The target was bacterial peptide deformylase.

Target sequence: MYLIHRPSERYPQAPEMDPTLMINPSFEPLSETQEKDWEGCLSIPGIRAKVPRYTQIKVSYTDTLGKLVEQTLDGFVARVFQHEYDHLDGLVYLDRVENNRDIISEQEFAKE

Starting nanobody, numbered sequentially along the chain: EVQLVESGGGLVQAGGSLRLSCVASGITIKGSYIAWYRQPPGNERDWVATIDRKGTDYADSVKGRFTVSRDNAKNTLYLQMNSLEPEDTATYYCWDYMYEIWGQGTLVTVSS

Predicted starting complex, target first:
């Protein structure tokens, strides 16, 4: 599982993550707070959906050097981690959609 | 099919300017979380700049010289590069954080 993110002035708490292979990844939510936001996937072209995700999570994984890494993710990075984590269980973002009205075409998304 | 295509690279003298383009197909640039990365010859990819719904972020090495913008009508992301230096020599790539796709890259060579 690969994740790419970097700290910035707007996301100073984001971890420094160049393309990183995560071996045996896991996570736990740090609060019950969830937000809906738009997701998409290459395997489901032409569609976007609002998906609820935990806003803050603690992740753990083994790096390519065999070291255990633990870190807190929030915001968009946390959303992408949960999105990719579901793929390991054979789930896609549409499996998490709460209401069919949260699914729109890419053409409709462009009008937003 | 989701695709990112970079263009606008070339040979330029130190102190010069170039504007790179990243044309998106199958996804909407408006509201997308997209970054510019670059790979210097013989090195790993380095983050350059990111744009999302809330604003832009830049690597310290390019701050004040590079500007990211987008043209929603053309579904295109731009990287305006000014005051170019030889260390800016690299292949420049677009990256979409949600779809986790790279473009093919466009080569920028800055001569002294």
């Amino acid at each position: 599982m690969y994740l790419i993110h970097r700290p910035s002035e707007r996301y100073p708490q984001a971890p420094e993550m160049d393309p990183t292979l995560m071996i045996n990844p896991s996570f736990e939510p740090l609060s019950e707070t969830q937000e809906k936001d738009w997701e998409g996937c290459l395997s489901i072209p032409g569609i976007r959906a609002k998906v609820p995700r935990y806003t803050q999570i603690k992740v753990s994984y083994t790096d390519t050097l065999g070291k255990l890494v633990e870190q807190t993710l929030d915001g968009f990075v946390a959303r992408v981690f949960q999105h990719e984590y579901d793929h390991l269980d054979g789930l896609v973002y549409l499996d998490r959609v709460e209401n069919n009205r949260d699914i729109i075409s890419e053409q409709e998304f462009a009008k937003e | 099919e989701v695709q990112l295509v970079e263009s606008g690279g070339g040979l330029v003298q130190a102190g010069g300017s170039l504007r790179l383009s990243c044309v998106a197909s199958g996804i909407t640039i408006k509201g997308s979380y997209i970054a510019w990365y670059r790979q210097p010859p013989g090195n790993e990819r380095d983050w350059v700049a990111t744009i999302d719904r809330k604003g832009t972020d830049y690597a310290d090495s390019v701050k004040g010289r590079f500007t990211v913008s987008r043209d929603n009508a053309k579904n295109t992301l731009y990287l305006q590069m000014n005051s170019l230096e030889p260390e800016d020599t690299a292949t420049y790539y677009c990256w979409d954080y949600m779809y986790e796709i790279w473009g093919q890259g466009t080569l920028v060579t800055v001569s002294s």

All structures and outcomes below were predicted computationally, and none was verified by experiment.

## Variant 1: G55T

G55, in the binder's CDR2, formed a backbone hydrogen bond with target R10. With threonine there, predicted binding was essentially unchanged, and the starting design remained the baseline. T55 made no stable contact, suggesting that the original bond was dispensable.

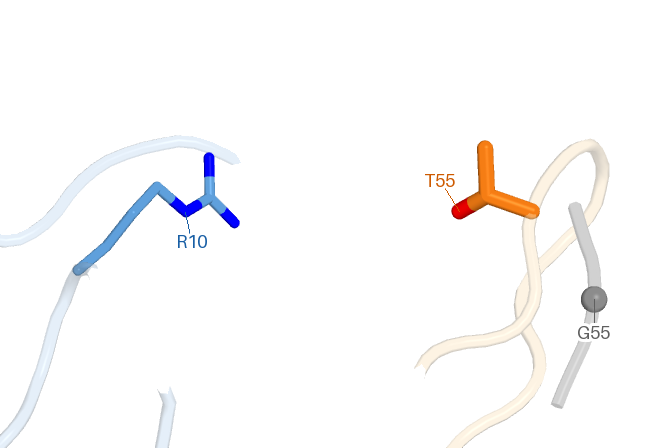
G55T beside target R10, with the old residue in gray, the new one in orange and the target in blue. Throughout, dashed lines are the polar contacts of just the one model drawn; a bond that most other predictions lack is treated as absent in the text.

## Variant 2: M98Q

M98, in CDR3, packed against target E39, F76 and H83. The glutamine variant ranked lower and could not be placed reliably on the target. A polar amide probably suited this partly aromatic site less well than methionine's nonpolar side chain.

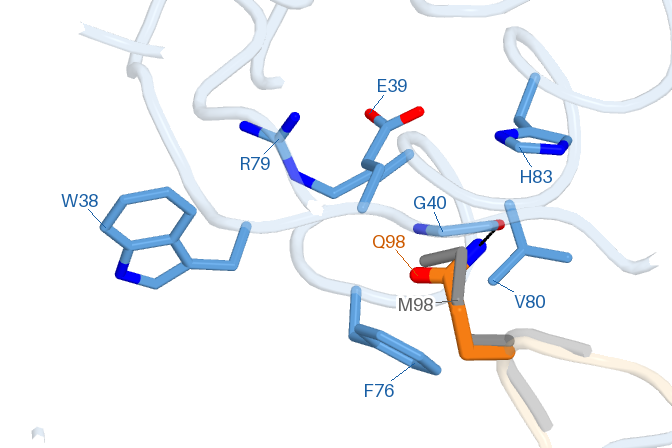
M98Q with target E39, F76 and H83.

## Variant 3: D57E+M98D+I101D

D57 in CDR2 hydrogen-bonded to target S8 and formed a salt bridge with R10. In CDR3, M98 occupied the target's F76 site and I101 grazed target L42. The variant was far inferior by the score, with no dependable binding mode. New carboxylates near target E39 and L42 may have been costly, although no mutation was isolated.

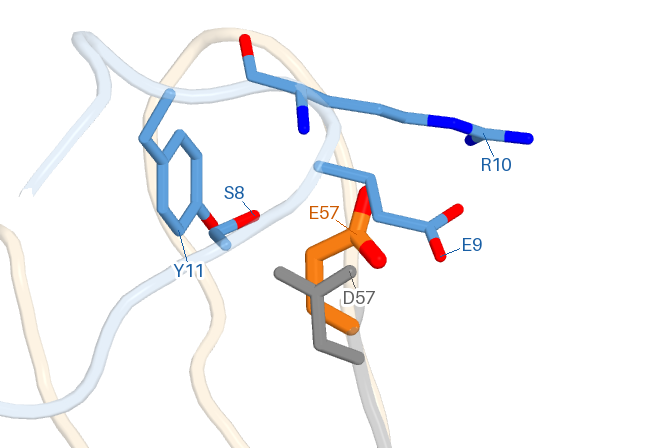
D57E with target S8, E9 and R10.

## Variant 4: G55K

Lysine replaced the CDR2 glycine whose backbone bonded to target R10. The rank barely moved, and the baseline was retained. K55 found no lasting partner, the binder shifted, and its D52 and D57 lost bonds to target R10 and S8, respectively. This edge of the interface appeared to tolerate rearrangement.

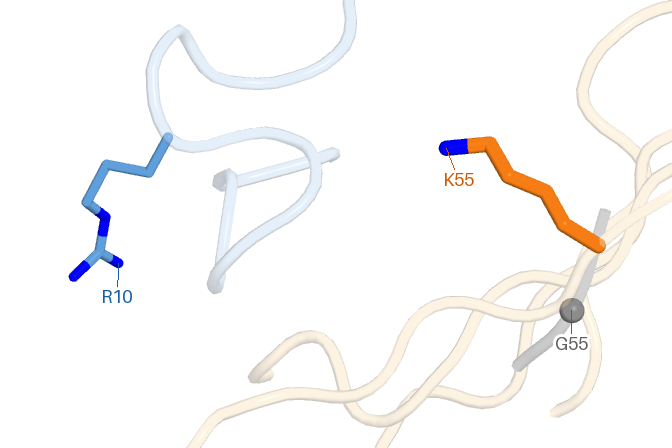
G55K beside target R10.

## Variant 5: S32T

S32, in CDR1, made only marginal contact with target R48. The mutation was computed to be neutral and was not adopted. T32 was equally peripheral, so the extra methyl group apparently added little.

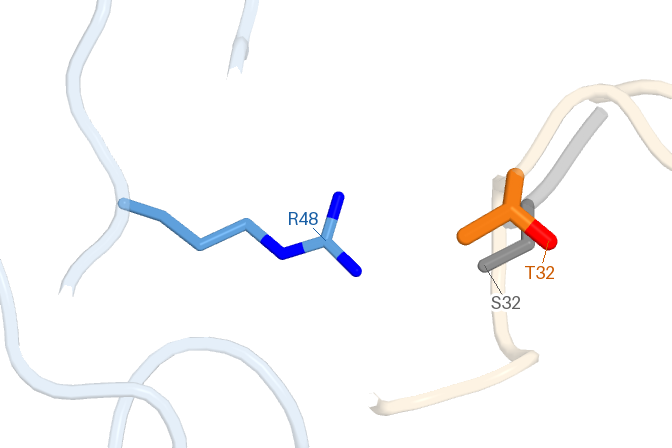
S32T beside target R48.

## Variant 6: K30S+D57E+Y97N

K30 in CDR1 hydrogen-bonded to the backbone of target E112, D57 engaged target S8 and R10, and Y97 in CDR3 packed against target I4 and F76. Predicted binding was reduced, and the binder's placement became uncertain. Losing an aromatic ring from a hydrophobic patch was a plausible cause, though the other mutations could have contributed.

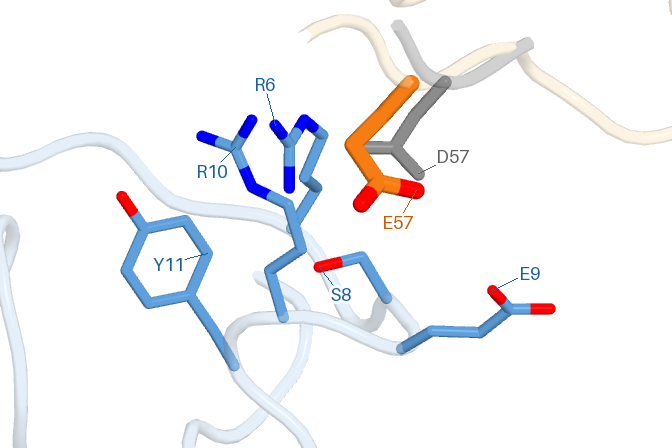
D57E with target S8, E9 and R10.

## Variant 7: D57H

Histidine replaced the CDR2 aspartate bonded to target S8 and R10. The variant ranked level with the baseline, which stayed in place. H57 only brushed target Q13, and binder D52 lost its salt bridge to target R10. New packing of framework W47 against target A14 and P15 may have compensated.

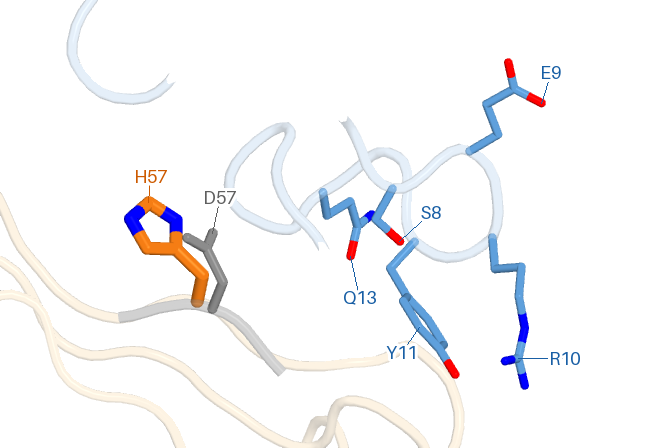
D57H with target S8, R10 and Q13.

## Variant 8: I27L+S32R+Y33V+W95Y

In CDR1, I27 and S32 lay loosely against target R48, and Y33 packed against target F76. W95 in CDR3 contacted target I4. The combination was computed to be unfavorable and gave no trustworthy complex. Possible causes included a positive charge beside target R48 and smaller side chains against its hydrophobic residues.

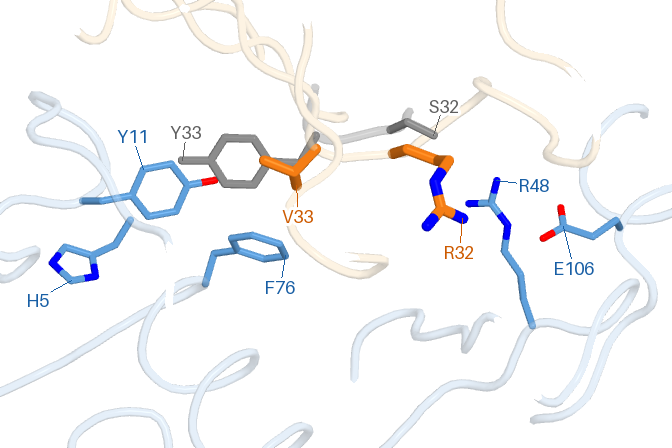
Y33V and S32R with target F76 and R48.

## Variant 9: G26Y+Y33H+Y99M

In CDR1, G26 had no stable contact and Y33 touched target F76. Y99 in CDR3 covered target G40, C41, L42 and R48, hydrogen-bonding to the last. This variant ranked higher and became the baseline.

Y26 grazed target E106, H33 kept the F76 contact, and M99 retained the G40–L42 packing without the R48 bond. Flexible methionine may have fitted that loop better, but the contacts did not clearly explain the gain.

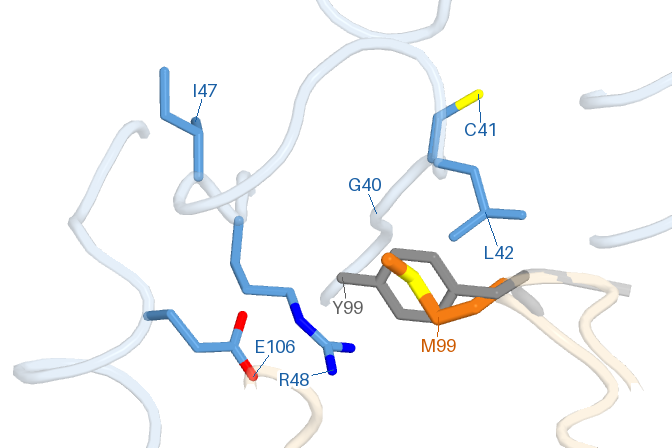
Y99M with target G40, C41, L42 and R48.

## Variant 10: K54H+T56P+M98R+I101L

In CDR2, K54 skimmed target R10 and T56 had no regular partner. In CDR3, M98 now contacted target E39, G40, F76 and R79, while I101 packed against target L42. Predicted binding was sharply reduced, and no reliable arrangement emerged. Arginine near target R79 or a proline constraining CDR2 might have been responsible.

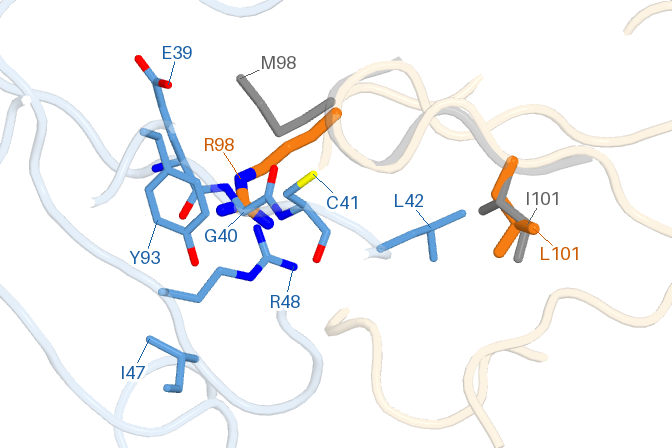
M98R and I101L, overlaid on the earlier design's pose, with target E39, G40 and L42.

## Variant 11: R53E+D57A+Y97V

R53 in CDR2 formed a salt bridge with target D37, D57 bonded to target S8, and Y97 packed against target H5 and F76. The variant was inferior by the score. E53 and A57 both disengaged, and V97 reached only F76. Charge reversal opposite target D37 and reduced packing probably contributed.

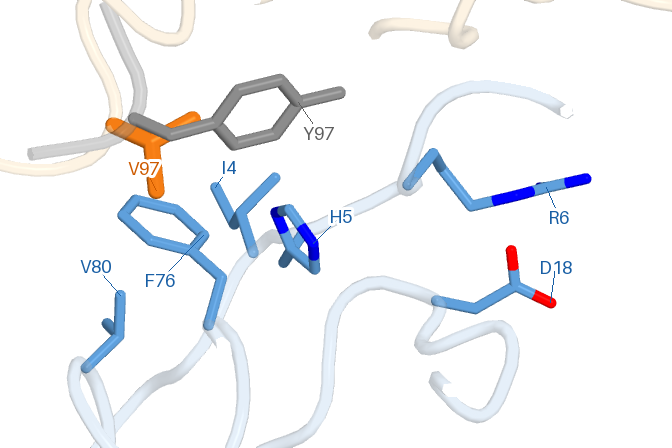
Y97V with target I4, H5 and F76.

## Variant 12: K30G+H33Y+D52E+M99Y

K30 lightly touched target A110 and E112, and D52 in CDR2 formed a salt bridge with target R10. H33 and M99 packed against target F76 and the G40–L42 loop, respectively. The variant ranked lower. Both restored tyrosines kept that packing, but E52 lost the salt bridge and G30 merely grazed target F109. The cost could not be assigned to one mutation.

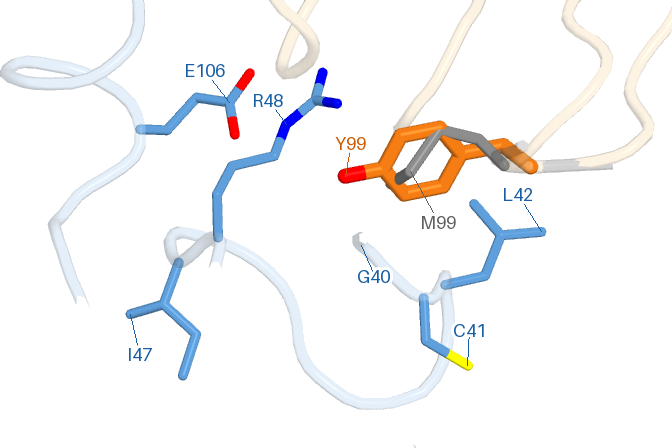
M99Y with target G40, C41, L42 and R48.

## Variant 13: Y26G+H33Y+D52E+M99Y

This set reverted the residues facing target E106, F76 and the G40–L42 loop, and lengthened the aspartate paired with target R10. It was computed to be unfavorable. E52 kept the salt bridge this time, so loss of that bond could not explain the result. Variants 12 and 13 were both consistent with a preference for H33, M99 or D52, without distinguishing among them.

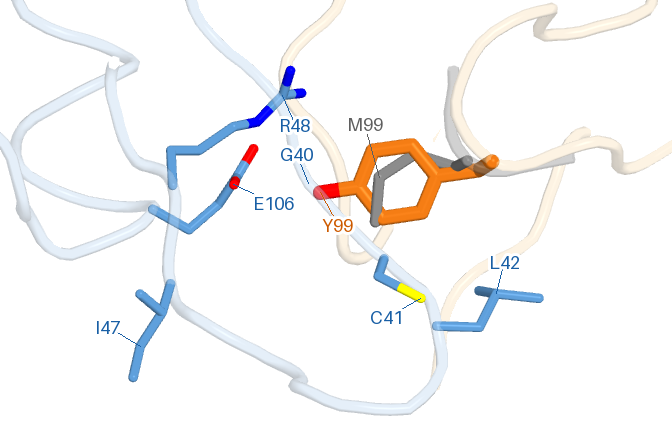
M99Y with the target's G40–L42 loop and R48.

## Variant 14: M98Y

Tyrosine replaced the CDR3 methionine lying against target E39, G40, F76 and R79. Predicted binding was reduced. Y98 kept those contacts and added target H83, while binder E100 lost its packing against target E84. Together with M98Q, this suggested that the site favored a flexible, nonpolar side chain over a polar or bulky one.

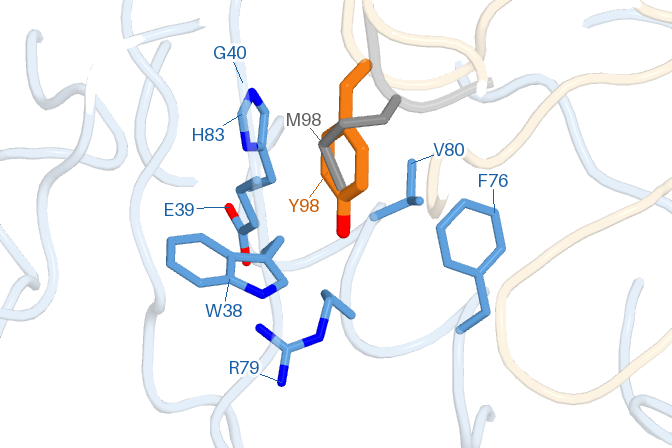
M98Y with target E39, F76, R79 and H83.

## Variant 15: G31H

G31, in CDR1, had no persistent target contact. The histidine variant was superior by the score and became the baseline. H31 packed against target F109 and E112 and hydrogen-bonded to their backbones, while binder K30 and H33 gained bonds to target E112 and Y11, respectively. The imidazole probably helped by supplying both packing surface and hydrogen bonding where glycine had no side chain.

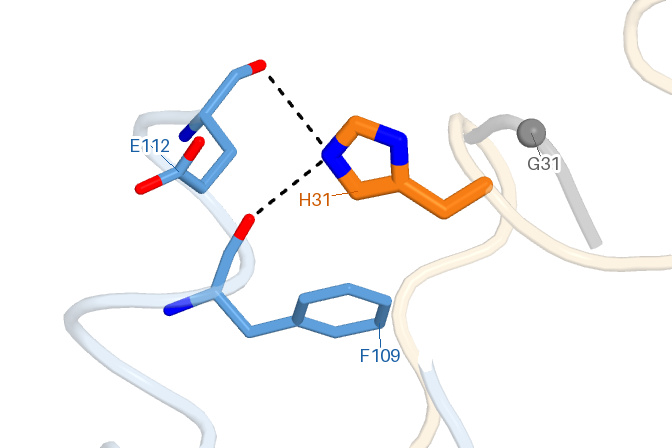
G31H with target F109 and E112.

## Variant 16: Y26F+T28Y+S32D+T50W

In CDR1, Y26 grazed target E106, T28 bonded to E106 and packed against target F109 and A110, and S32 lacked a stable partner. T50 in CDR2 barely reached target R10. Predicted binding was improved, and all four mutations entered the baseline.

F26 remained peripheral, while Y28 packed against target E106 and A110 and made backbone hydrogen bonds to R48 and E106. D32 formed a salt bridge with target R48, and W50 packed against target Y11. Charge pairing and aromatic packing plausibly outweighed binder M98's lost contact with target F76, although individual effects were unresolved.

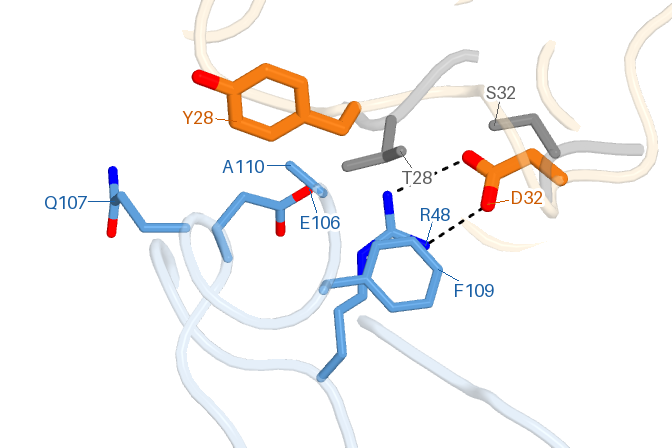
T28Y and S32D with target R48, E106 and A110.

## Variant 17: D57V

D57 now hydrogen-bonded to target S8 and the R10 backbone, despite lying near the like-charged E9. The valine variant ranked far lower. V57 only brushed target A14, and the binder's framework residues D46 and W47 lost their contacts with target R6. Since D57H had been tolerated earlier, either this site needed a polar residue or the later interface depended more on the aspartate.

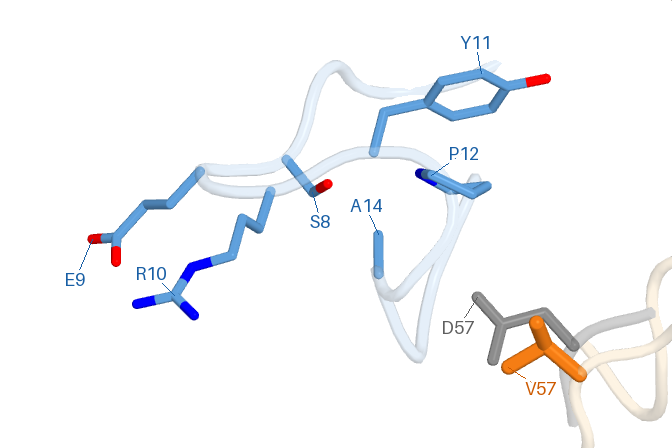
D57V with target S8, R10 and A14.

## Final design

Variant 16 was the best overall and ranked far above the start, with a confidently predicted interface. It carried G26F+T28Y+G31H+S32D+Y33H+T50W+Y99M.

Final sequence: EVQLVESGGGLVQAGGSLRLSCVASFIYIKHDHIAWYRQPPGNERDWVAWIDRKGTDYADSVKGRFTVSRDNAKNTLYLQMNSLEPEDTATYYCWDYMMEIWGQGTLVTVSS

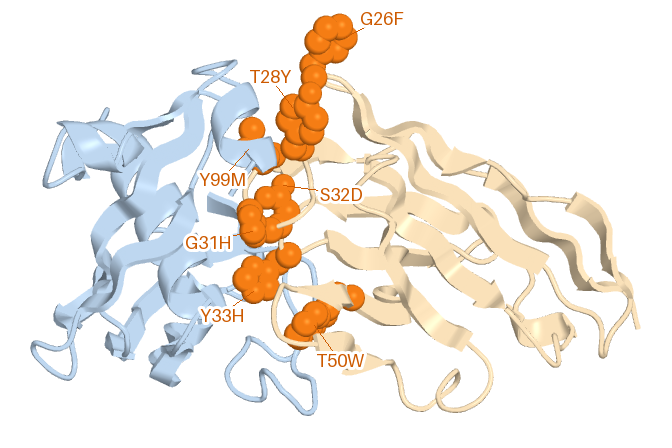
The final complex, with the target in pale blue, the binder in pale orange and mutated side chains as orange spheres.

## What the predictions favored

The predictions favored hydrophobic packing by CDR3, with aromatic W95 and Y97 against target I4, flexible M98 near target E39, R79 and H83, and M99 on the target's G40–L42 loop. In CDR1, they favored H31 against target F109 and E112, the only gain traced to a single mutation. Y28 along the target's E106–A110 helix, acidic D32 opposite target R48, H33 near target F76 and aromatic W50 against target Y11 were supported only in combination.

The preferred CDR2 kept D52 opposite target R10, basic R53 opposite target D37, and polar D57 beside target S8, whereas position 55 was permissive. The results argued against glutamine or tyrosine at binder position 98 and valine at 57. Less directly, they discouraged charging position 98, shrinking Y97 or placing like charges opposite target D37 and R48.